User: How does this starting antibody Fv sit on its target, a CPBP family intramembrane metalloprotease from Paenibacillus?

Target: MSISSHFLDPPSVHKTQTPIMIVYAVLFSPIFEELICRKLILNQLNKHTNNNISITISALVFSVLHFDLTGFLGYVFLGIVWGYYYKKSNSIFVPILSHFLFNYFIILTQSVKG

Starting design: VH: EVQLVQSGAEVKKPGASVKVSCKASGYLFGYYNIYWVRQAPGQGLEWIGEIFPLFGVPNFNEKFKSRATLTVDTSTSTAYLELSSLRSEDTAVYYCAREGLETYWGQGTLVTVSS VL: DIQMTQSPSSLSASVGDRVTITCKASQNIDDFLAWFQQKPGKAPKGLIRSADTLESGVPSRFSGSGSGTDFTLTISSLQPEDFATYYCQQFYNQPLTFGQGTKVEIK

In silico complex, binder last:
Amino acid sequence: MSISSHFLDPPSVHKTQTPIMIVYAVLFSPIFEELICRKLILNQLNKHTNNNISITISALVFSVLHFDLTGFLGYVFLGIVWGYYYKKSNSIFVPILSHFLFNYFIILTQSVKG
Amino acid sequence: EVQLVQSGAEVKKPGASVKVSCKASGYLFGYYNIYWVRQAPGQGLEWIGEIFPLFGVPNFNEKFKSRATLTVDTSTSTAYLELSSLRSEDTAVYYCAREGLETYWGQGTLVTVSS
Amino acid sequence: DIQMTQSPSSLSASVGDRVTITCKASQNIDDFLAWFQQKPGKAPKGLIRSADTLESGVPSRFSGSGSGTDFTLTISSLQPEDFATYYCQQFYNQPLTFGQGTKVEIK
Repeated sequence: MSISSHFLDPPSVHKTQTPIMIVYAVLFSPIFEELICRKLILNQLNKHTNNNISITISALVFSVLHFDLTGFLGYVFLGIVWGYYYKKSNSIFVPILSHFLFNYFIILTQSVKG
Repeated sequence: EVQLVQSGAEVKKPGASVKVSCKASGYLFGYYNIYWVRQAPGQGLEWIGEIFPLFGVPNFNEKFKSRATLTVDTSTSTAYLELSSLRSEDTAVYYCAREGLETYWGQGTLVTVSS
Repeated sequence: DIQMTQSPSSLSASVGDRVTITCKASQNIDDFLAWFQQKPGKAPKGLIRSADTLESGVPSRFSGSGSGTDFTLTISSLQPEDFATYYCQQFYNQPLTFGQGTKVEIK
């Protein structure tokens, strides 16, 4: 069981995948995930509770939405980091770019090993 | 260049409504919050609320929630603040601003409420 | 609501002076504080975000420091264009709130 496999959220990399599915997982998935978890969920929570609680709950939702119990804590950690820098920078593009680069590095690392 | 261009000054009677526009250009309108701030003459700044244009989801300062409406028109990249049941203490310059690593402000819209 | 209190309300200074403005939050806001400059008849202009990070195009004579509840804006060598009113703003919790302002005037 590999920790790295649940950070990508695509079908197994060792199986045949179309280039379009890889582009979706690396480029478009981070866009949708950050918009939902940060702009929608974190911001709505911040109406009702403090910043740290809002970031944490948003990160828990981010983790649950990956449907991967083995990667749960890893997704929570990433969700907290991206929620924190979303808030600190006041920019959705900061966590989107960071998430994109992270997914790109995971794919690249798996290609080098394979 | 990022620009926020607001509608012109308004004079209103107490009890009326006003709708201030804020036309944005030079960036991806849907992805940055627009927030609204007002400044009464000789006074400080007061946050009214914000809206995320892509989802159309507003957040309000509770002080204004019952009287304020925040909307967007993504086809024209324009944000709107509507404030109803105006009182003399609502006389102020109303600003729109865009969030981000750099903050951009509209030129302001003077709303005068007088009988 | 988080109250933001600035000191002083106004100050007089000469070109070249070191100017210090303080801002105090009624509760911990970590480093989620911004500073704005406003000249008469103009919209505010962003100076500093996250307590200590200069916005693009802001002269290096401006600096910010602090975390938690106590924050400081410093102008190391005041220039003629720096005579303005300065506001702090917290963005930790909604509603976003501003300090009452500090007017920096020419001596």

Advisor: The heavy chain covers the target's Leu35, Lys39, Leu40 and Phe93, while the light chain meets a more polar surface around Asn51, Tyr84, Lys87 and Lys88. All structures here are modelled, and binding effects are predicted from them rather than measured. Numbering is sequential along each chain; binder residues are marked heavy or light, and unmarked residues are the target's.

User: What does light Phe32Trp + Tyr92Asp do?

Advisor: Light Phe32 lies against Tyr84, Lys87 and Lys88, and light Tyr92 against Asn51. Predicted affinity is higher, so this becomes the parent sequence. The tryptophan also reaches Asn51 and Ile55, while the aspartate hydrogen-bonds to Asn51's backbone. Either gain could be responsible.

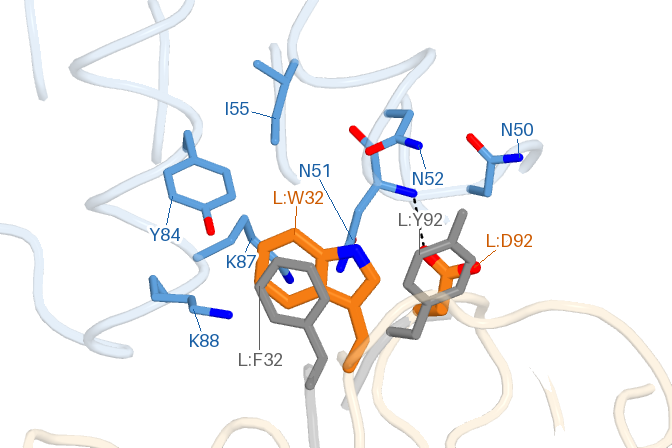
Light Phe32Trp + Tyr92Asp near Asn51, Ile55 and Tyr84, with old side chains gray, new ones orange and target residues blue. Each close-up shows one of several predicted models, with close polar atoms joined by dashes; only those that persist from model to model count as bonds in the text.

User: And heavy Tyr32Phe + light Asp92Thr?

Advisor: The tyrosine touches Phe93; the aspartate meets Asn46, Asn50 and Asn51. This design scores below the parent sequence. Phenylalanine keeps the Phe93 contact, but threonine holds only Asn51, making it the likelier cost.

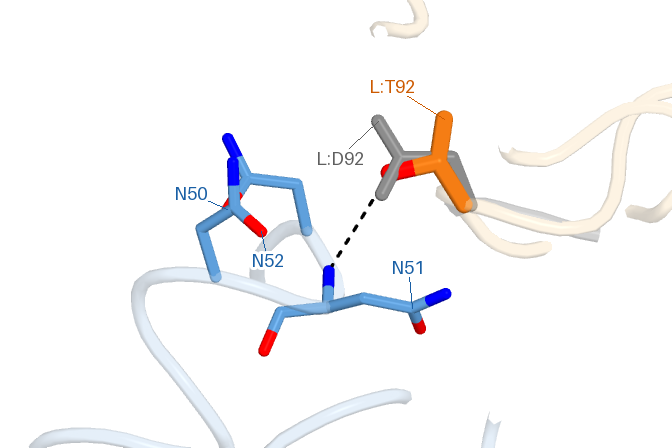
Light Asp92Thr beside Asn50 and Asn51.

User: What about heavy Tyr31Trp + Phe52Gln?

Advisor: Both old rings touch Leu35, with the tyrosine also on Phe93 and the phenylalanine on Lys39. The calculation favors the pair, which is carried forward. Tryptophan spreads over Ile92, Phe93 and Ile96, plausibly burying more hydrophobic surface, while glutamine hydrogen-bonds to Asn43.

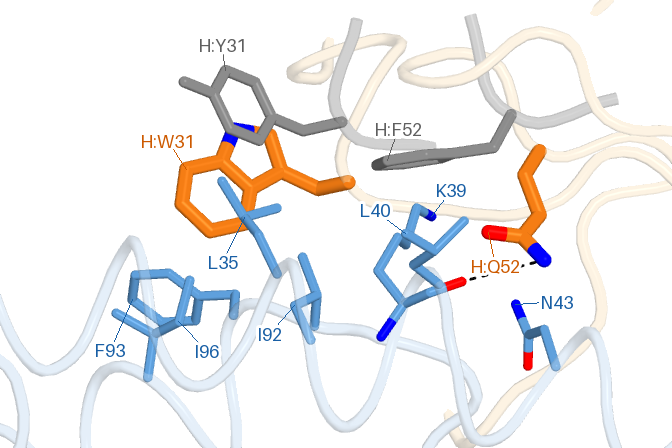
Heavy Tyr31Trp + Phe52Gln near Lys39, Asn43 and Phe93.

User: How does heavy Tyr32Asp + Asn59Gln fare?

Advisor: The tyrosine now rests on Ser91, and the asparagine on Lys47. These replacements are expected to hurt. Glutamine adds a bond to Asn43's backbone, but aspartate only grazes the target, so losing the ring may outweigh that gain.

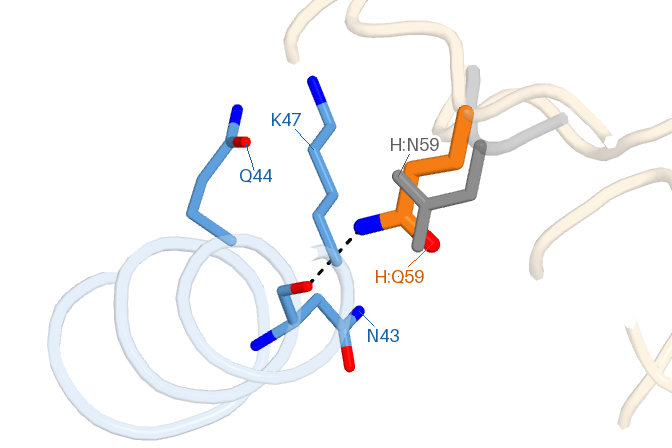
Heavy Asn59Gln beside Asn43 and Lys47.

User: And heavy Gln52Phe + Glu99Met?

Advisor: The glutamine contacts Lys39 and Asn43, and the glutamate's backbone bonds to Asn90. This is expected to be a stronger binder and becomes the parent sequence. The restored ring covers Leu35 and Lys39, and methionine retains the backbone bond. Better hydrophobic packing is plausible, though neither replacement is isolated.

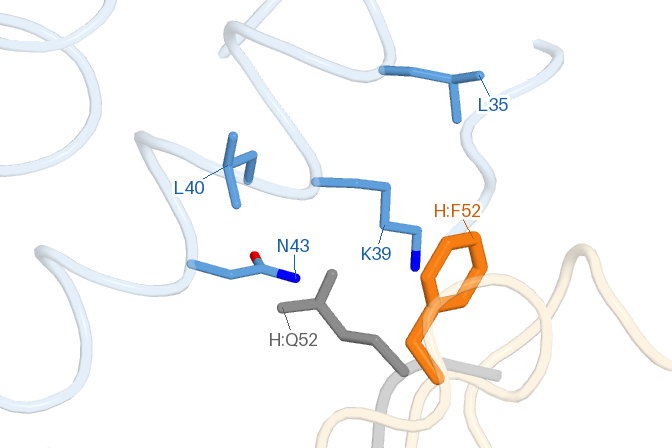
Heavy Gln52Phe near Leu35, Lys39 and Asn43.

User: What of heavy Pro58Ile + heavy Asn59His + light Thr53Ala + light Phe91Leu?

Advisor: Both heavy residues sit by Lys47; the threonine hydrogen-bonds to Lys88, and the phenylalanine's backbone to Asn51. Predicted affinity is much lower. Histidine adds contact with Asn43, but alanine loses Lys88 and light Trp32 loses Asn52 and Ile55, suggesting a loosened light-chain interface.

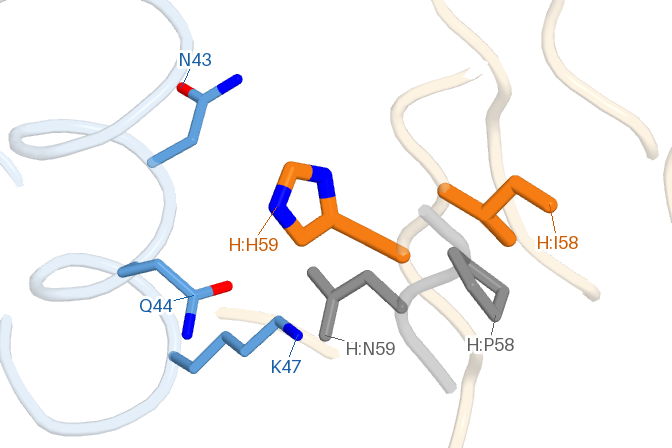
Heavy Pro58Ile + Asn59His near Asn43 and Lys47.

User: What happens with heavy Trp31Phe + light Trp32Phe?

Advisor: The heavy tryptophan covers Ile31, Leu35, Ile92 and Phe93; the light one spans Asn51, Asn52, Ile55, Tyr84 and Lys87. The calculation disfavors this design. The heavy phenylalanine keeps only Ile92 and Phe93, and the light one Asn51 and Tyr84, probably because smaller rings lack the reach.

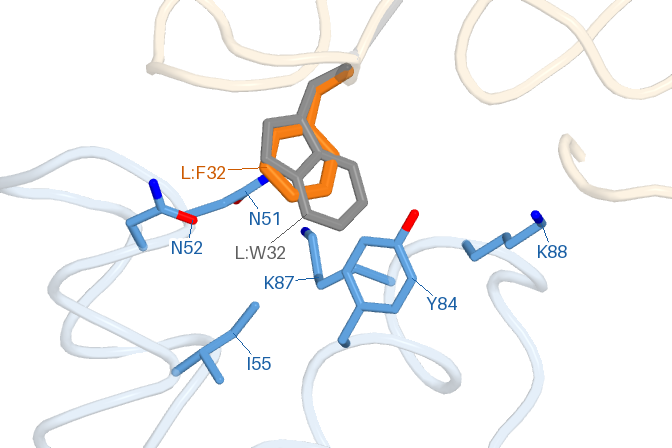
Light Trp32Phe among Asn51, Ile55 and Tyr84.

User: And heavy Tyr32Phe + heavy Asn33Asp + light Asp30Glu + light Ser50Thr?

Advisor: In order, the old residues touch Ser91 and Phe93, bond to Lys39, bond to Asn52, and rest on Lys88. The design scores above the parent sequence and takes its place. Heavy Asp33 forms a salt bridge with Lys39 and light Thr50 hydrogen-bonds to Lys88. Pairing with these lysines may outweigh light Glu30's lost Asn52 bond; the ring's contacts are unchanged.

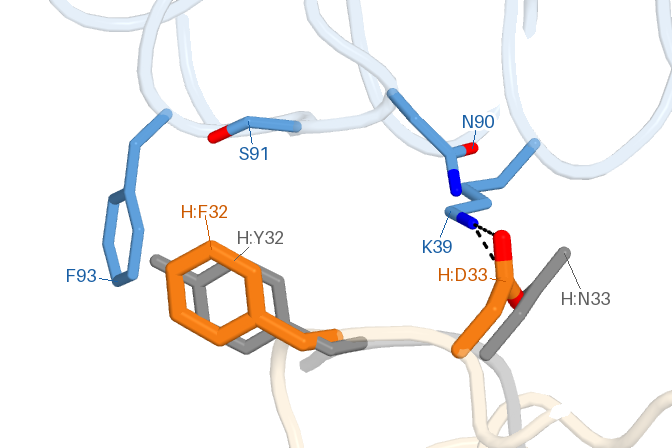
Heavy Tyr32Phe + Asn33Asp near Lys39, Ser91 and Phe93.

User: What does heavy Asp33Leu + Phe55Tyr do?

Advisor: The aspartate makes that salt bridge, and the phenylalanine covers Leu35, Lys39 and Leu40. A much weaker binder is expected. The new leucine contacts Asn90 instead, and tyrosine keeps only Lys39, so both charge pairing and hydrophobic burial probably suffer.

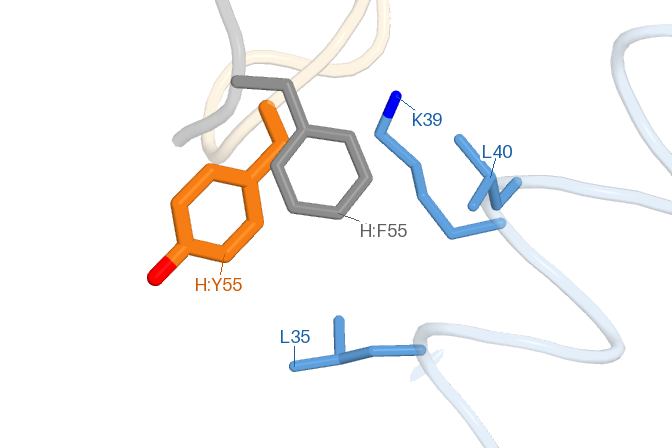
Heavy Phe55Tyr beside Leu35, Lys39 and Leu40.

User: How about heavy Trp31Phe + heavy Phe55Tyr + light Trp32Phe + light Asp92Tyr?

Advisor: The heavy pair share Leu35, and the light pair share Asn51. This scores far below the parent sequence. Heavy Tyr55 keeps its neighbors this time, but heavy Phe31 loses Leu35, light Phe32 loses Asn52 and Ile55, and light Tyr92 loses the Asn51 hydrogen bonds. The losses likely add up.

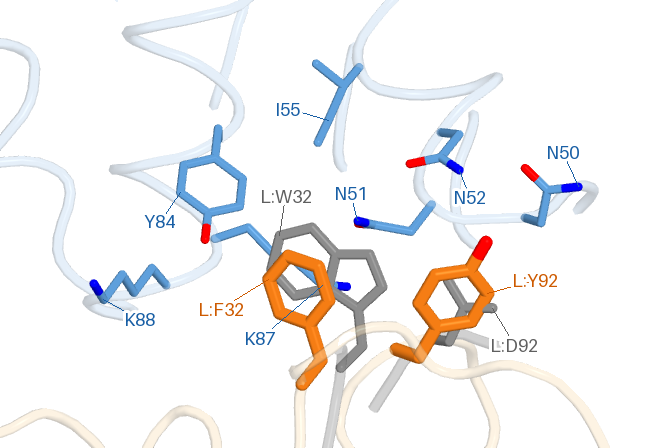
Light Trp32Phe + Asp92Tyr near Asn51, Asn52 and Ile55.

User: And heavy Leu28Gly + heavy Phe52Tyr + heavy Phe55Asn + light Phe91Leu?

Advisor: The leucine touches Phe93, both heavy rings cover Leu35 and Lys39, and light Phe91's backbone bonds to Asn51. Predicted affinity is lower. That bond survives, but glycine loses Phe93 and heavy Tyr52 and Asn55 both leave Leu35, probably exposing hydrophobic surface.

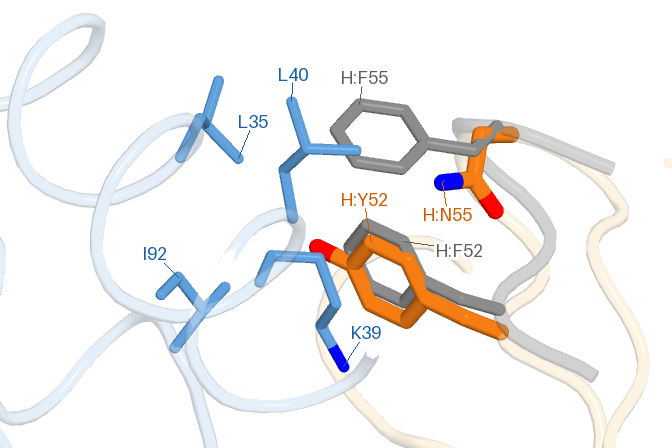
Heavy Phe52Tyr + Phe55Asn near Leu35, Lys39 and Leu40.

User: What about heavy Phe32Tyr + Tyr35Lys?

Advisor: The phenylalanine lies on Ser91 and Phe93, and heavy Tyr35 hydrogen-bonds to Asn90. Predicted affinity is about the same, and the parent sequence stays. The new tyrosine keeps both contacts, while lysine merely brushes Asn90, suggesting that bond contributes little.

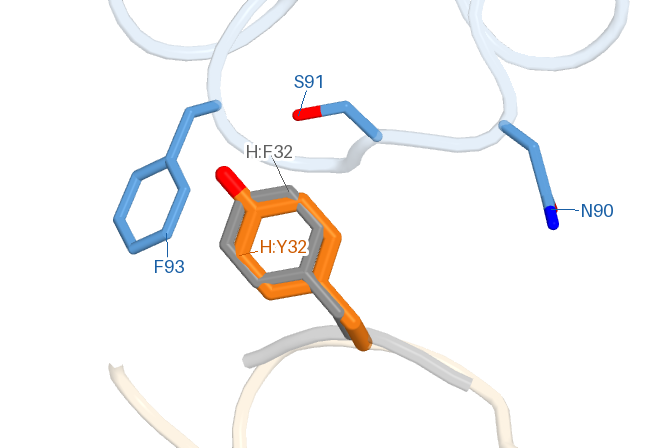
Heavy Phe32Tyr beside Ser91 and Phe93.

User: How does heavy Asn59Phe + light Arg49Met fare?

Advisor: The asparagine touches Lys47; the arginine, a framework residue, bonds to the backbone of Lys87 and Lys88. The calculation strongly disfavors this pair. Phenylalanine adds Asn43 and Gln44, but methionine's side chain cannot donate hydrogen bonds and hardly reaches Lys88, a likely cost.

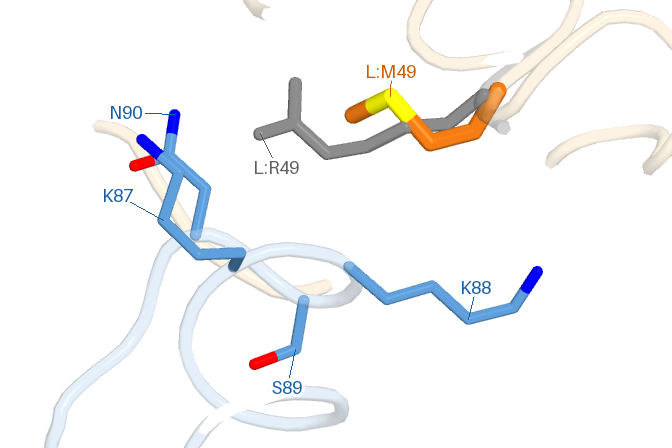
Light Arg49Met near Lys87 and Lys88.

User: And heavy Phe52Thr + light Arg49Lys?

Advisor: The ring covers Leu35 and Lys39, and the arginine holds that same backbone. This is expected to hurt considerably. Threonine bonds to Lys39 but leaves Leu35, and lysine loses the backbone bonds. Positive charge alone seems unable to replace arginine's branched hydrogen-bond donors, though the missing ring may matter too.

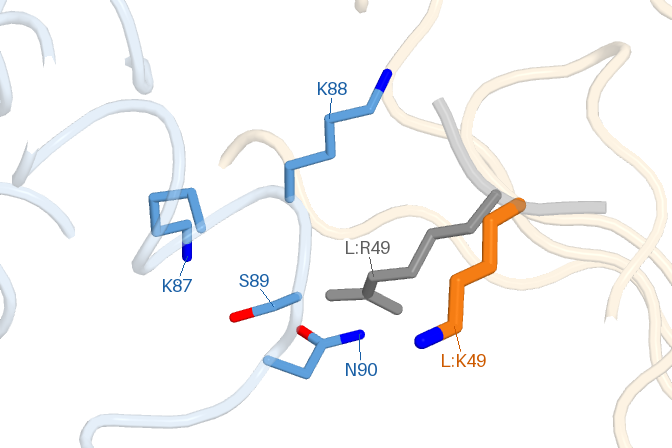
Light Arg49Lys near Lys87, Lys88 and Ser89.

User: What does light Trp32Arg + Asp52Glu do?

Advisor: The tryptophan sits among Asn51, Ile55, Tyr84 and Lys87, while the aspartate skims Lys88. Predicted affinity is far lower. Arginine makes only glancing contacts, and glutamate no lasting ones. Trading a broad ring for positive charge near two target lysines is the probable cause.

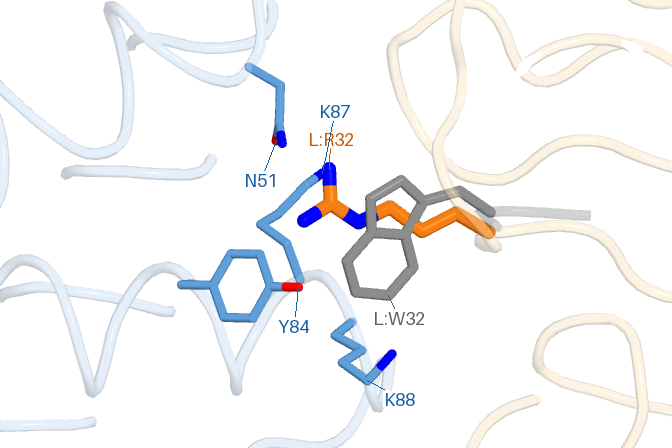
Light Trp32Arg near Tyr84, Lys87 and Lys88, with the old binder overlaid on the new pose.

User: What about light Asp31Asn + Phe91Leu?

Advisor: The aspartate hydrogen-bonds to Tyr84, and the phenylalanine's backbone to Asn51. This is expected to be a weaker binder. Asparagine loses its bond, which may explain the drop. Leucine keeps its own, yet every design containing it scores lower, so it may share responsibility in ways the contacts don't reveal.

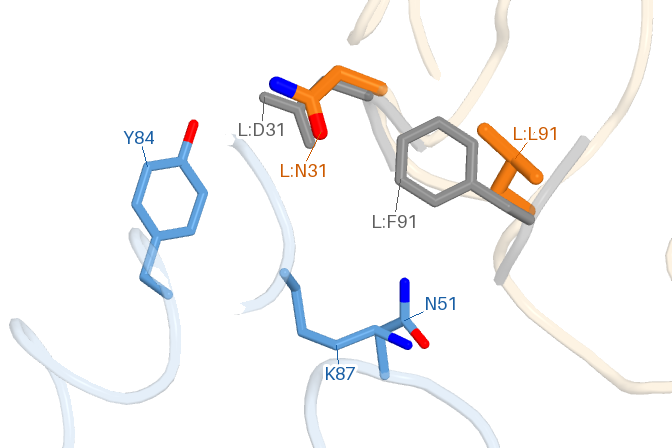
Light Asp31Asn + Phe91Leu near Asn51, Tyr84 and Lys87.

User: Which design comes out best overall?

Advisor: The one carrying heavy Tyr31Trp + Tyr32Phe + Asn33Asp + Glu99Met and light Asp30Glu + Phe32Trp + Ser50Thr + Tyr92Asp. Its predicted affinity is far higher than the starting design's, and its interface is modelled with confidence.

Final design: VH: EVQLVQSGAEVKKPGASVKVSCKASGYLFGWFDIYWVRQAPGQGLEWIGEIFPLFGVPNFNEKFKSRATLTVDTSTSTAYLELSSLRSEDTAVYYCARMGLETYWGQGTLVTVSS VL: DIQMTQSPSSLSASVGDRVTITCKASQNIEDWLAWFQQKPGKAPKGLIRTADTLESGVPSRFSGSGSGTDFTLTISSLQPEDFATYYCQQFDNQPLTFGQGTKVEIK

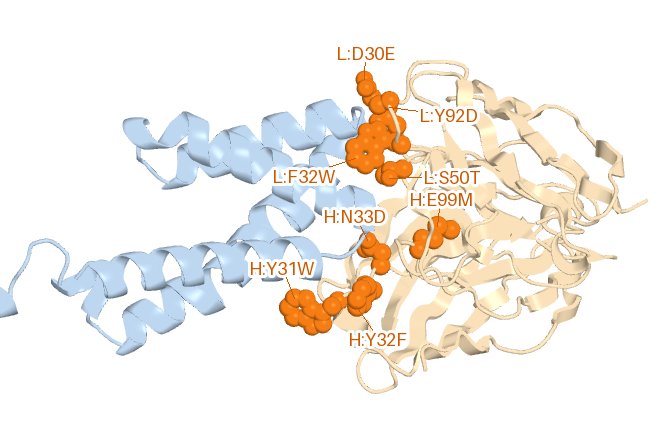
The whole final complex, with the target pale blue, the binder pale orange and side chains that differ from the start as orange spheres.

User: What does this target want from a binder?

Advisor: Replacements come in groups here, so individual roles are inferred. The predictions favor broad hydrophobic cover of Leu35, Leu40, Ile92 and Phe93, from tryptophan at heavy 31 and phenylalanines at heavy 52 and 55. Heavy 32 accepts phenylalanine or tyrosine, and aspartate at heavy 33 complements Lys39.

On the light chain, they favor tryptophan at 32, bridging Ile55 and Tyr84, amid hydrogen-bonding partners: light Asp92 for Asn51, light Asp31 for Tyr84, light Thr50 and light Thr53 for Lys88, and light Arg49 for the backbone of Lys87 and Lys88. They disfavor designs that shrink the tryptophans, put positive charge at light 32, remove the Lys39 salt bridge, or replace light Arg49 or light Phe91.